Side-chain swaps in an antibody Fv modelled against FliJ

The target is the flagellar protein FliJ from Panacagrimonas. Its site comprises helical residues from E35 to A52, a loop carrying R53, P54 and P56, and further helical residues from L61 to Q79. All structures and outcomes here are computed, and none has been measured in a laboratory.

Target sequence: MTMSTQRLDVLTRLAESRTGQAAEEVARSRSGLNEQESRLLELRRYVEEYRARPLPQKPGLIANRELFLARLSEAERQQSRTVEAAAQTLRESTKCWLERRAGQRKFDVLQVAATHREARVAEERSQKQLDEFGTLAFGRSPDLSSN

Starting Fv: VH: DVQLQESGPSLVKPSQTLSLTCSVTGDTSRVTRVSWIRKFPGNRLEYMGFVMRIGITFYNPSLKSRISITRDTSKNQYYLDLNSVTTEDTATYYCANEHLDYWGQGTLVTVSA VL: DIVLTQSPATLSVTPGNSVSLSCRASQSISNYLHWYQQKSHESPRLLIKYATTLESGIPSRFSGSGSGTDFTLSINSVETEDFGMYFCQQSLDLPYTFGGGTKLEIK

In silico complex, binder last:
Amino acid sequence: MTMSTQRLDVLTRLAESRTGQAAEEVARSRSGLNEQESRLLELRRYVEEYRARPLPQKPGLIANRELFLARLSEAERQQSRTVEAAAQTLRESTKCWLERRAGQRKFDVLQVAATHREARVAEERSQKQLDEFGTLAFGRSPDLSSN
Amino acid sequence: DVQLQESGPSLVKPSQTLSLTCSVTGDTSRVTRVSWIRKFPGNRLEYMGFVMRIGITFYNPSLKSRISITRDTSKNQYYLDLNSVTTEDTATYYCANEHLDYWGQGTLVTVSA
Amino acid sequence: DIVLTQSPATLSVTPGNSVSLSCRASQSISNYLHWYQQKSHESPRLLIKYATTLESGIPSRFSGSGSGTDFTLSINSVETEDFGMYFCQQSLDLPYTFGGGTKLEIK
């Protein structure tokens, strides 16, 4: 199935725009993952610092420390899930970008083929005009012209 | 360098909620949690609590039922809400970073009828 | 809460003389004690962290000593810019707590 060069140019521009939008989504997803990883590292560093401190002397303060450490441990587990979700989002946006890029290559191939076809047709028209000039110069019939 | 700055109303009526904002500018990646501290008339300092960028909080037990500290990481802003204030909550309020080595300039909040 | 007791409450000194300010903790806080200066209408300024470590940009006439429960801030050859309030603060346990302060004033 062949299309005009004009129609293929529109489709190529659309494919390029969609690939660019997908690339922007990959960049946003990567930035999101980096932010969530940074937050996890910050939390882990705080927990490490907090655990390194000497135990308080009073039993009530020791209990408060244990309760706070339990809250921090739960936050760490939750943030790990958030990092995993961000990583999955990046994998999905990357897959989308790869699919859009492959589609763009398809229209690039079709555009080259259409340009080559138009150049060949223009060459055939030019040769036909030279043949008609030669036929008229020798008095030959127009029926010698090709269709 | 990091800069912190408090903003909010200077006068609050008793029983209302005191709400303050701490805006963090400069090298904001170096501020992983923000603390709120207040200084009463008579030069007594009280640590109120903190919030981490991840959202984990600690509140001084003396304030636990009245205090809320939140943040908006996209704006690099940190918020203090203190409910049901009385004249005893009149103080200069400061925000500071995690190690208390960078402080805002402070904002005086007066609770008066 | 860990209580920090500062003494004296007020210390009058002639510029050029040296002084020592005391901070005592209600239980051992190891070296988790920090010293701040606060002048009128300014925010607190960190001077000494972890009992003995001078903060960057702080003049060397300031020094800190002590561990456990008894801590001292020393100012060698007090200058006119040093007058104001001084606070100690512990970071061993939450909530962090501050001492009641020592006012350093001109004699």

Residues are numbered sequentially along each chain. At the start, heavy-chain CDR-H1 and CDR-H2 lie against the target helices, while light-chain CDR-L1 and CDR-L3 meet the loop and target F68. Each candidate is made from the baseline, the best design so far, and compared with it.

Heavy-chain I54→P, in CDR-H2, is predicted to bind about as well as the baseline. Isoleucine packs against target L43 and Q79, whereas proline rests on target R39, and heavy-chain R53 gains packing on target E42. These exchanges may offset each other, and the swap is not kept.

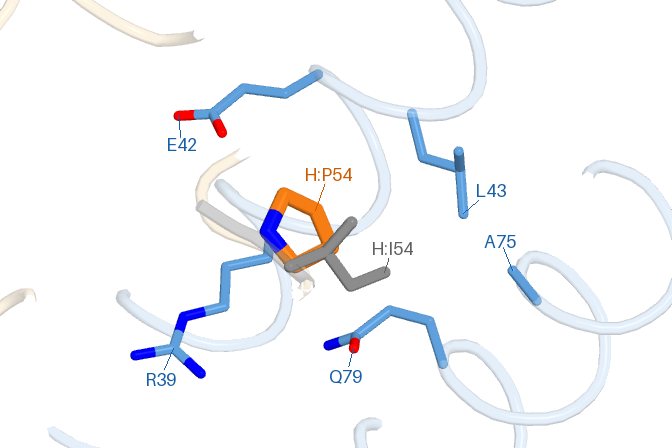
Heavy-chain I54→P near target R39, L43 and Q79, with the old side chain gray, the new one orange and target residues blue. These views use one predicted model apiece and draw its polar contacts as dashes; the text goes by what most predictions agree on, which may be fewer bonds.

Heavy-chain T32→P, in CDR-H1, is predicted to bind better and becomes the baseline. Both residues pack on target E42, so the contacts do not explain the gain. Proline restricts the backbone and may steady the loop in a suitable shape.

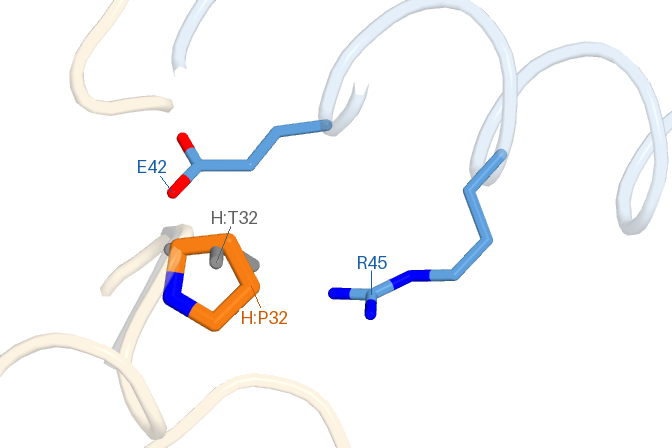
Heavy-chain T32→P beside target E42 and R45.

With heavy-chain I56→F, in CDR-H2, the candidate is predicted to bind better, and the swap is carried forward. Isoleucine packs only on target A75, while the phenylalanine ring also reaches target F68, R71 and L72. Covering more of this largely nonpolar patch probably outweighs the loss of packing between heavy-chain M52 and target Y46.

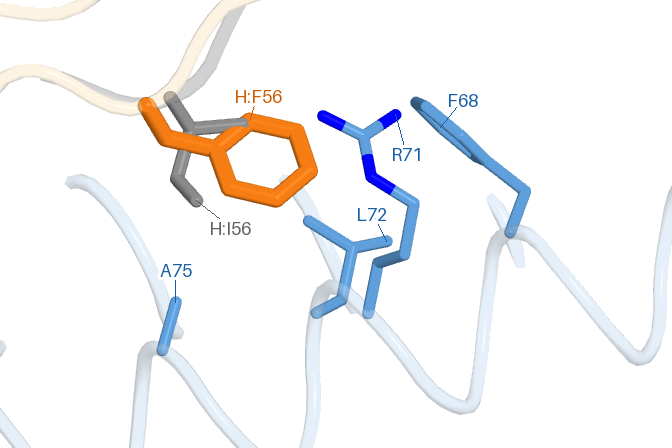
Heavy-chain I56→F with target F68, R71, L72 and A75.

Light-chain S30→D, in CDR-L1, leaves predicted binding essentially unchanged and is set aside. Serine and aspartate both merely graze target P54, and the added charge finds no partner.

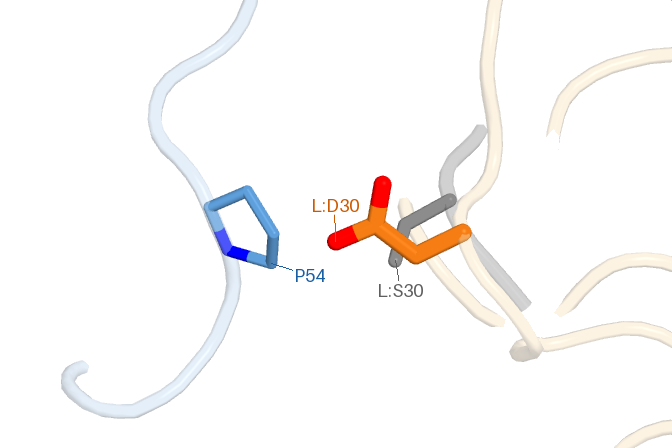
Light-chain S30→D near target P54.

For light-chain D93→E, in CDR-L3, predicted binding is level with the baseline, which stays. The longer side chain keeps its negative charge and trades a faint contact with target L61 for one with target P56, suggesting a peripheral position.

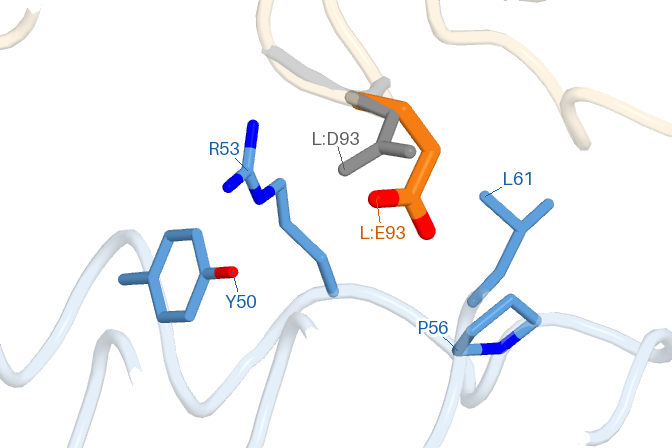
Light-chain D93→E among target Y50, R53, P56 and L61.

Heavy-chain R33→M + I54→S is predicted to bind better, and both swaps enter the baseline. In CDR-H1, methionine keeps arginine's packing on target Y46 without the positive charge, which in the starting design lies near target R53. In CDR-H2, serine retains the contact with target L43 but gives up those isoleucine makes in the baseline with target R39 and Q79. Heavy-chain M52 regains target Y46, and heavy-chain E98 forms a salt bridge with target R45. A neutral side chain may suit this arginine-bearing surface, but neither swap is tested alone, so the gain belongs to the pair.

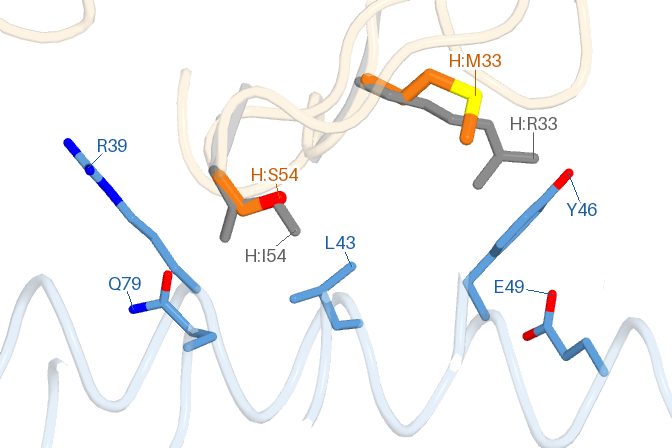
Heavy-chain R33→M + I54→S with target R39, L43, Y46, E49 and Q79.

Light-chain S91→D + D93→N, both in CDR-L3, makes no appreciable difference to predicted binding and is not adopted. Position 91 hydrogen-bonds to target R53 through its backbone with either side chain, and the aspartate adds no salt bridge. At 93, aspartate brushes target Y50 and L61, and asparagine only L61.

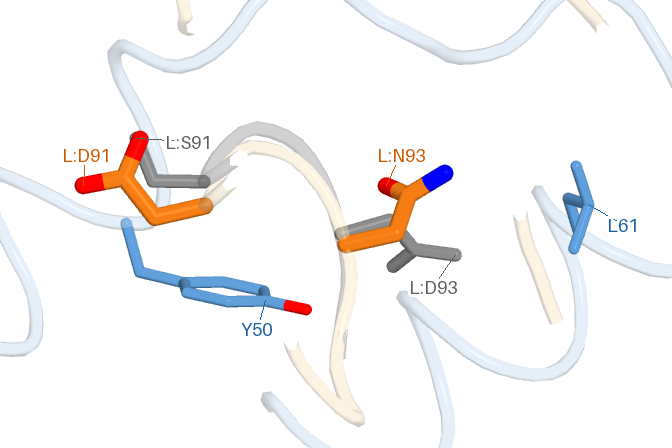
Light-chain S91→D + D93→N near target Y50 and L61.

The candidate with light-chain L92→I, in CDR-L3, is predicted to bind much like the baseline, so leucine stays. Both isomers pack on target P54, which apparently accepts either nonpolar shape.

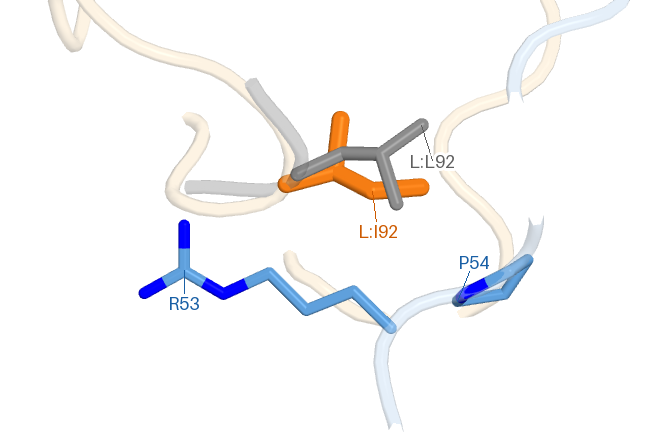
Light-chain L92→I beside target R53 and P54.

Heavy-chain D101→N, in CDR-H3, has little effect on predicted binding and is dropped. Neither residue makes a lasting contact with the target, consistent with this charge mattering little to the interface.

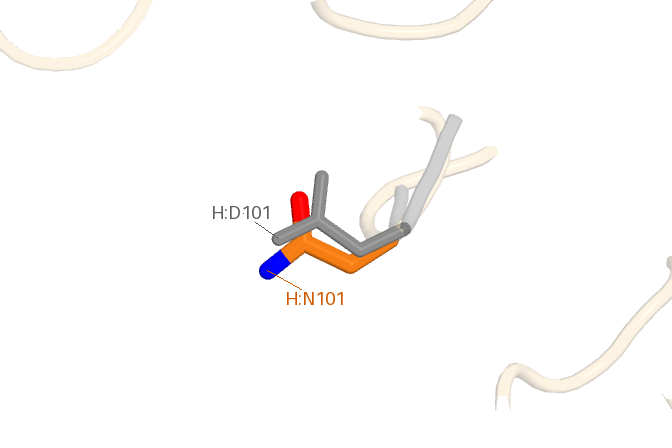
Heavy-chain D101→N, with no target residue close enough to be drawn.

Heavy-chain F56→G + F58→Y, both in CDR-H2, is predicted to bind far worse and is rejected. In the baseline, heavy-chain F56 covers target F68, R71, L72 and A75, and heavy-chain F58 also packs on target F68. The candidate cannot be placed reliably on the target, so its contacts are unknown. Glycine removes the ring and loosens the backbone, a plausible cause, although the hydroxyl added at 58 may also contribute.

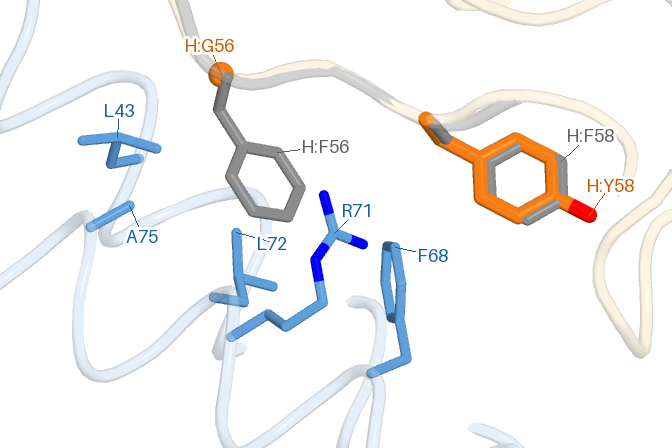
Heavy-chain F56→G + F58→Y laid onto the baseline pose, with target L43, F68, R71, L72 and A75.

Heavy-chain R53→K + light-chain L92→I gives about the same predicted binding, and the baseline stands. The CDR-H2 arginine forms salt bridges with target E35 and E42, packs on E42 and hydrogen-bonds to target S38; lysine only skims target E35, R39 and E42. The isoleucine still packs on target P54. Heavy-chain M52 loses target Y46, and light-chain S91 loses its bond to target R53. The contacts do not explain why these losses cost so little, though exposed salt bridges often give little net benefit.

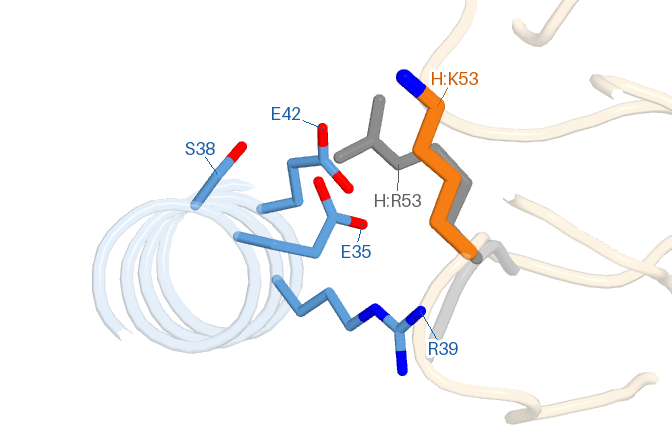
Heavy-chain R53→K with target E35, S38, R39 and E42.

Heavy-chain F56→L is predicted to bind on a par with the baseline and is not retained. Leucine keeps target L72 but exchanges target F68, R71 and A75 for L43 and Y46, while heavy-chain S54 loses target L43. An aromatic ring therefore seems unnecessary. Phenylalanine and leucine both reach L72, which the original isoleucine does not, so that reach may be what counts.

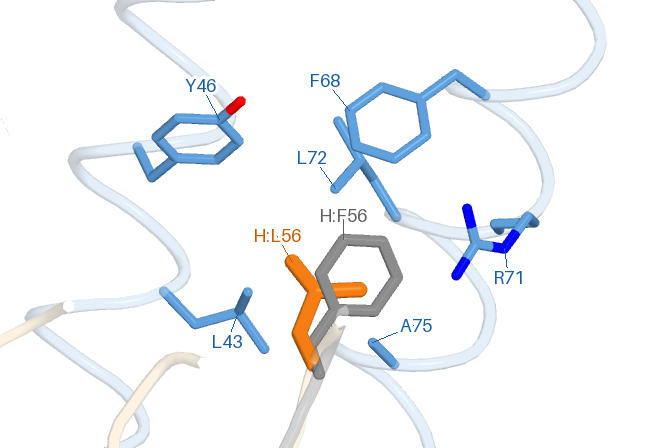
Heavy-chain F56→L among target L43, Y46, F68, R71, L72 and A75.

With heavy-chain F50→P + light-chain L92→R, the candidate is predicted to bind worse and is discarded. The CDR-H2 phenylalanine packs on target Y46 and F68, whereas proline holds no stable contact. The arginine replaces leucine's packing on target P54 with a hydrogen bond from its backbone to target R53 and bonds to the backbone of target P54 and L55. Heavy-chain S54, F56 and F58 pick up target R39, L43 and N64, respectively. However, heavy-chain T57 loses its bond to target R71, heavy-chain R53 its packing on target E42, and light-chain Y32 its packing on target P54. Lost aromatic packing is a plausible cause, but the two swaps cannot be separated.

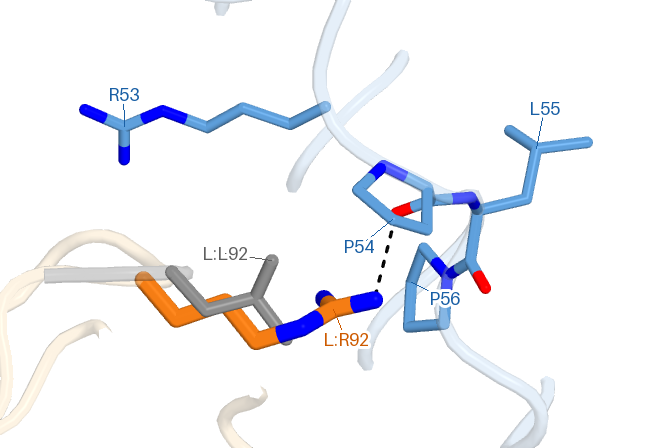
Light-chain L92→R beside target R53, P54, L55 and P56.

Predicted binding holds steady with heavy-chain E98→G, in CDR-H3, and the glutamate is kept. It forms a salt bridge with target R45 but also sits near the like charge of target E49. Glycine has neither interaction, so the lost attraction and repulsion may cancel. Heavy-chain R53 also stops packing on target E42.

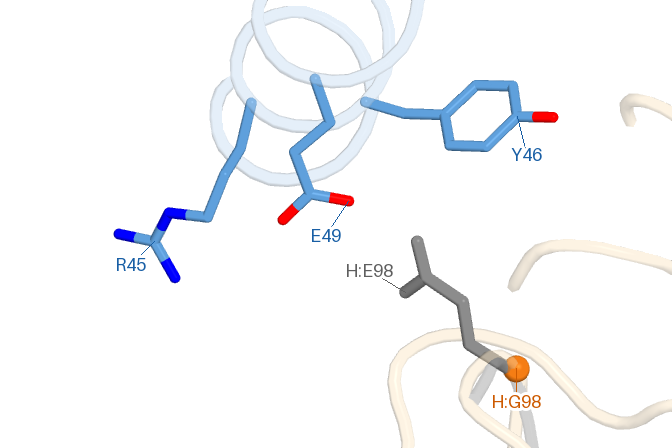
Heavy-chain E98→G near target R45, Y46 and E49.

The best design overall carries heavy-chain T32→P + R33→M + I54→S + I56→F and the original light chain. It is predicted to bind far better than the starting Fv, and its interface is modelled with confidence.

Final Fv: VH: DVQLQESGPSLVKPSQTLSLTCSVTGDTSRVPMVSWIRKFPGNRLEYMGFVMRSGFTFYNPSLKSRISITRDTSKNQYYLDLNSVTTEDTATYYCANEHLDYWGQGTLVTVSA VL: DIVLTQSPATLSVTPGNSVSLSCRASQSISNYLHWYQQKSHESPRLLIKYATTLESGIPSRFSGSGSGTDFTLSINSVETEDFGMYFCQQSLDLPYTFGGGTKLEIK

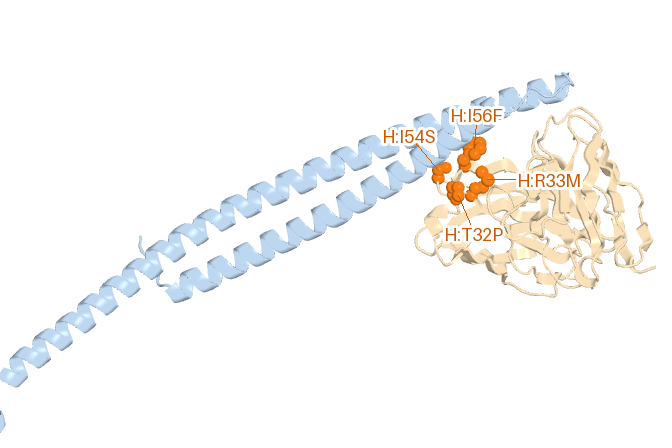
The final complex, with the target pale blue, the Fv pale orange and side chains that differ from the start as orange spheres.

The predictions favor nonpolar coverage of target L43, Y46, F68, L72 and A75. Heavy-chain 56 suits phenylalanine or leucine, and heavy-chain F50, M52 and F58 supply the surrounding packing. Proline is favored at heavy-chain 32, against target E42, and methionine at 33 is favored together with serine at 54. On the target loop, light-chain Y32 and leucine or isoleucine at light-chain 92 cover P54, while light-chain S91 and Y96 hydrogen-bond to target R53. The salt bridges from heavy-chain R53 and E98 appear dispensable, and charge changes at light-chain 30, 91 and 93 or heavy-chain 101 bring no predicted gain. The main thing to avoid is stripping the large nonpolar side chain from heavy-chain 50 or 56: each removal, made alongside another swap, is predicted to weaken binding.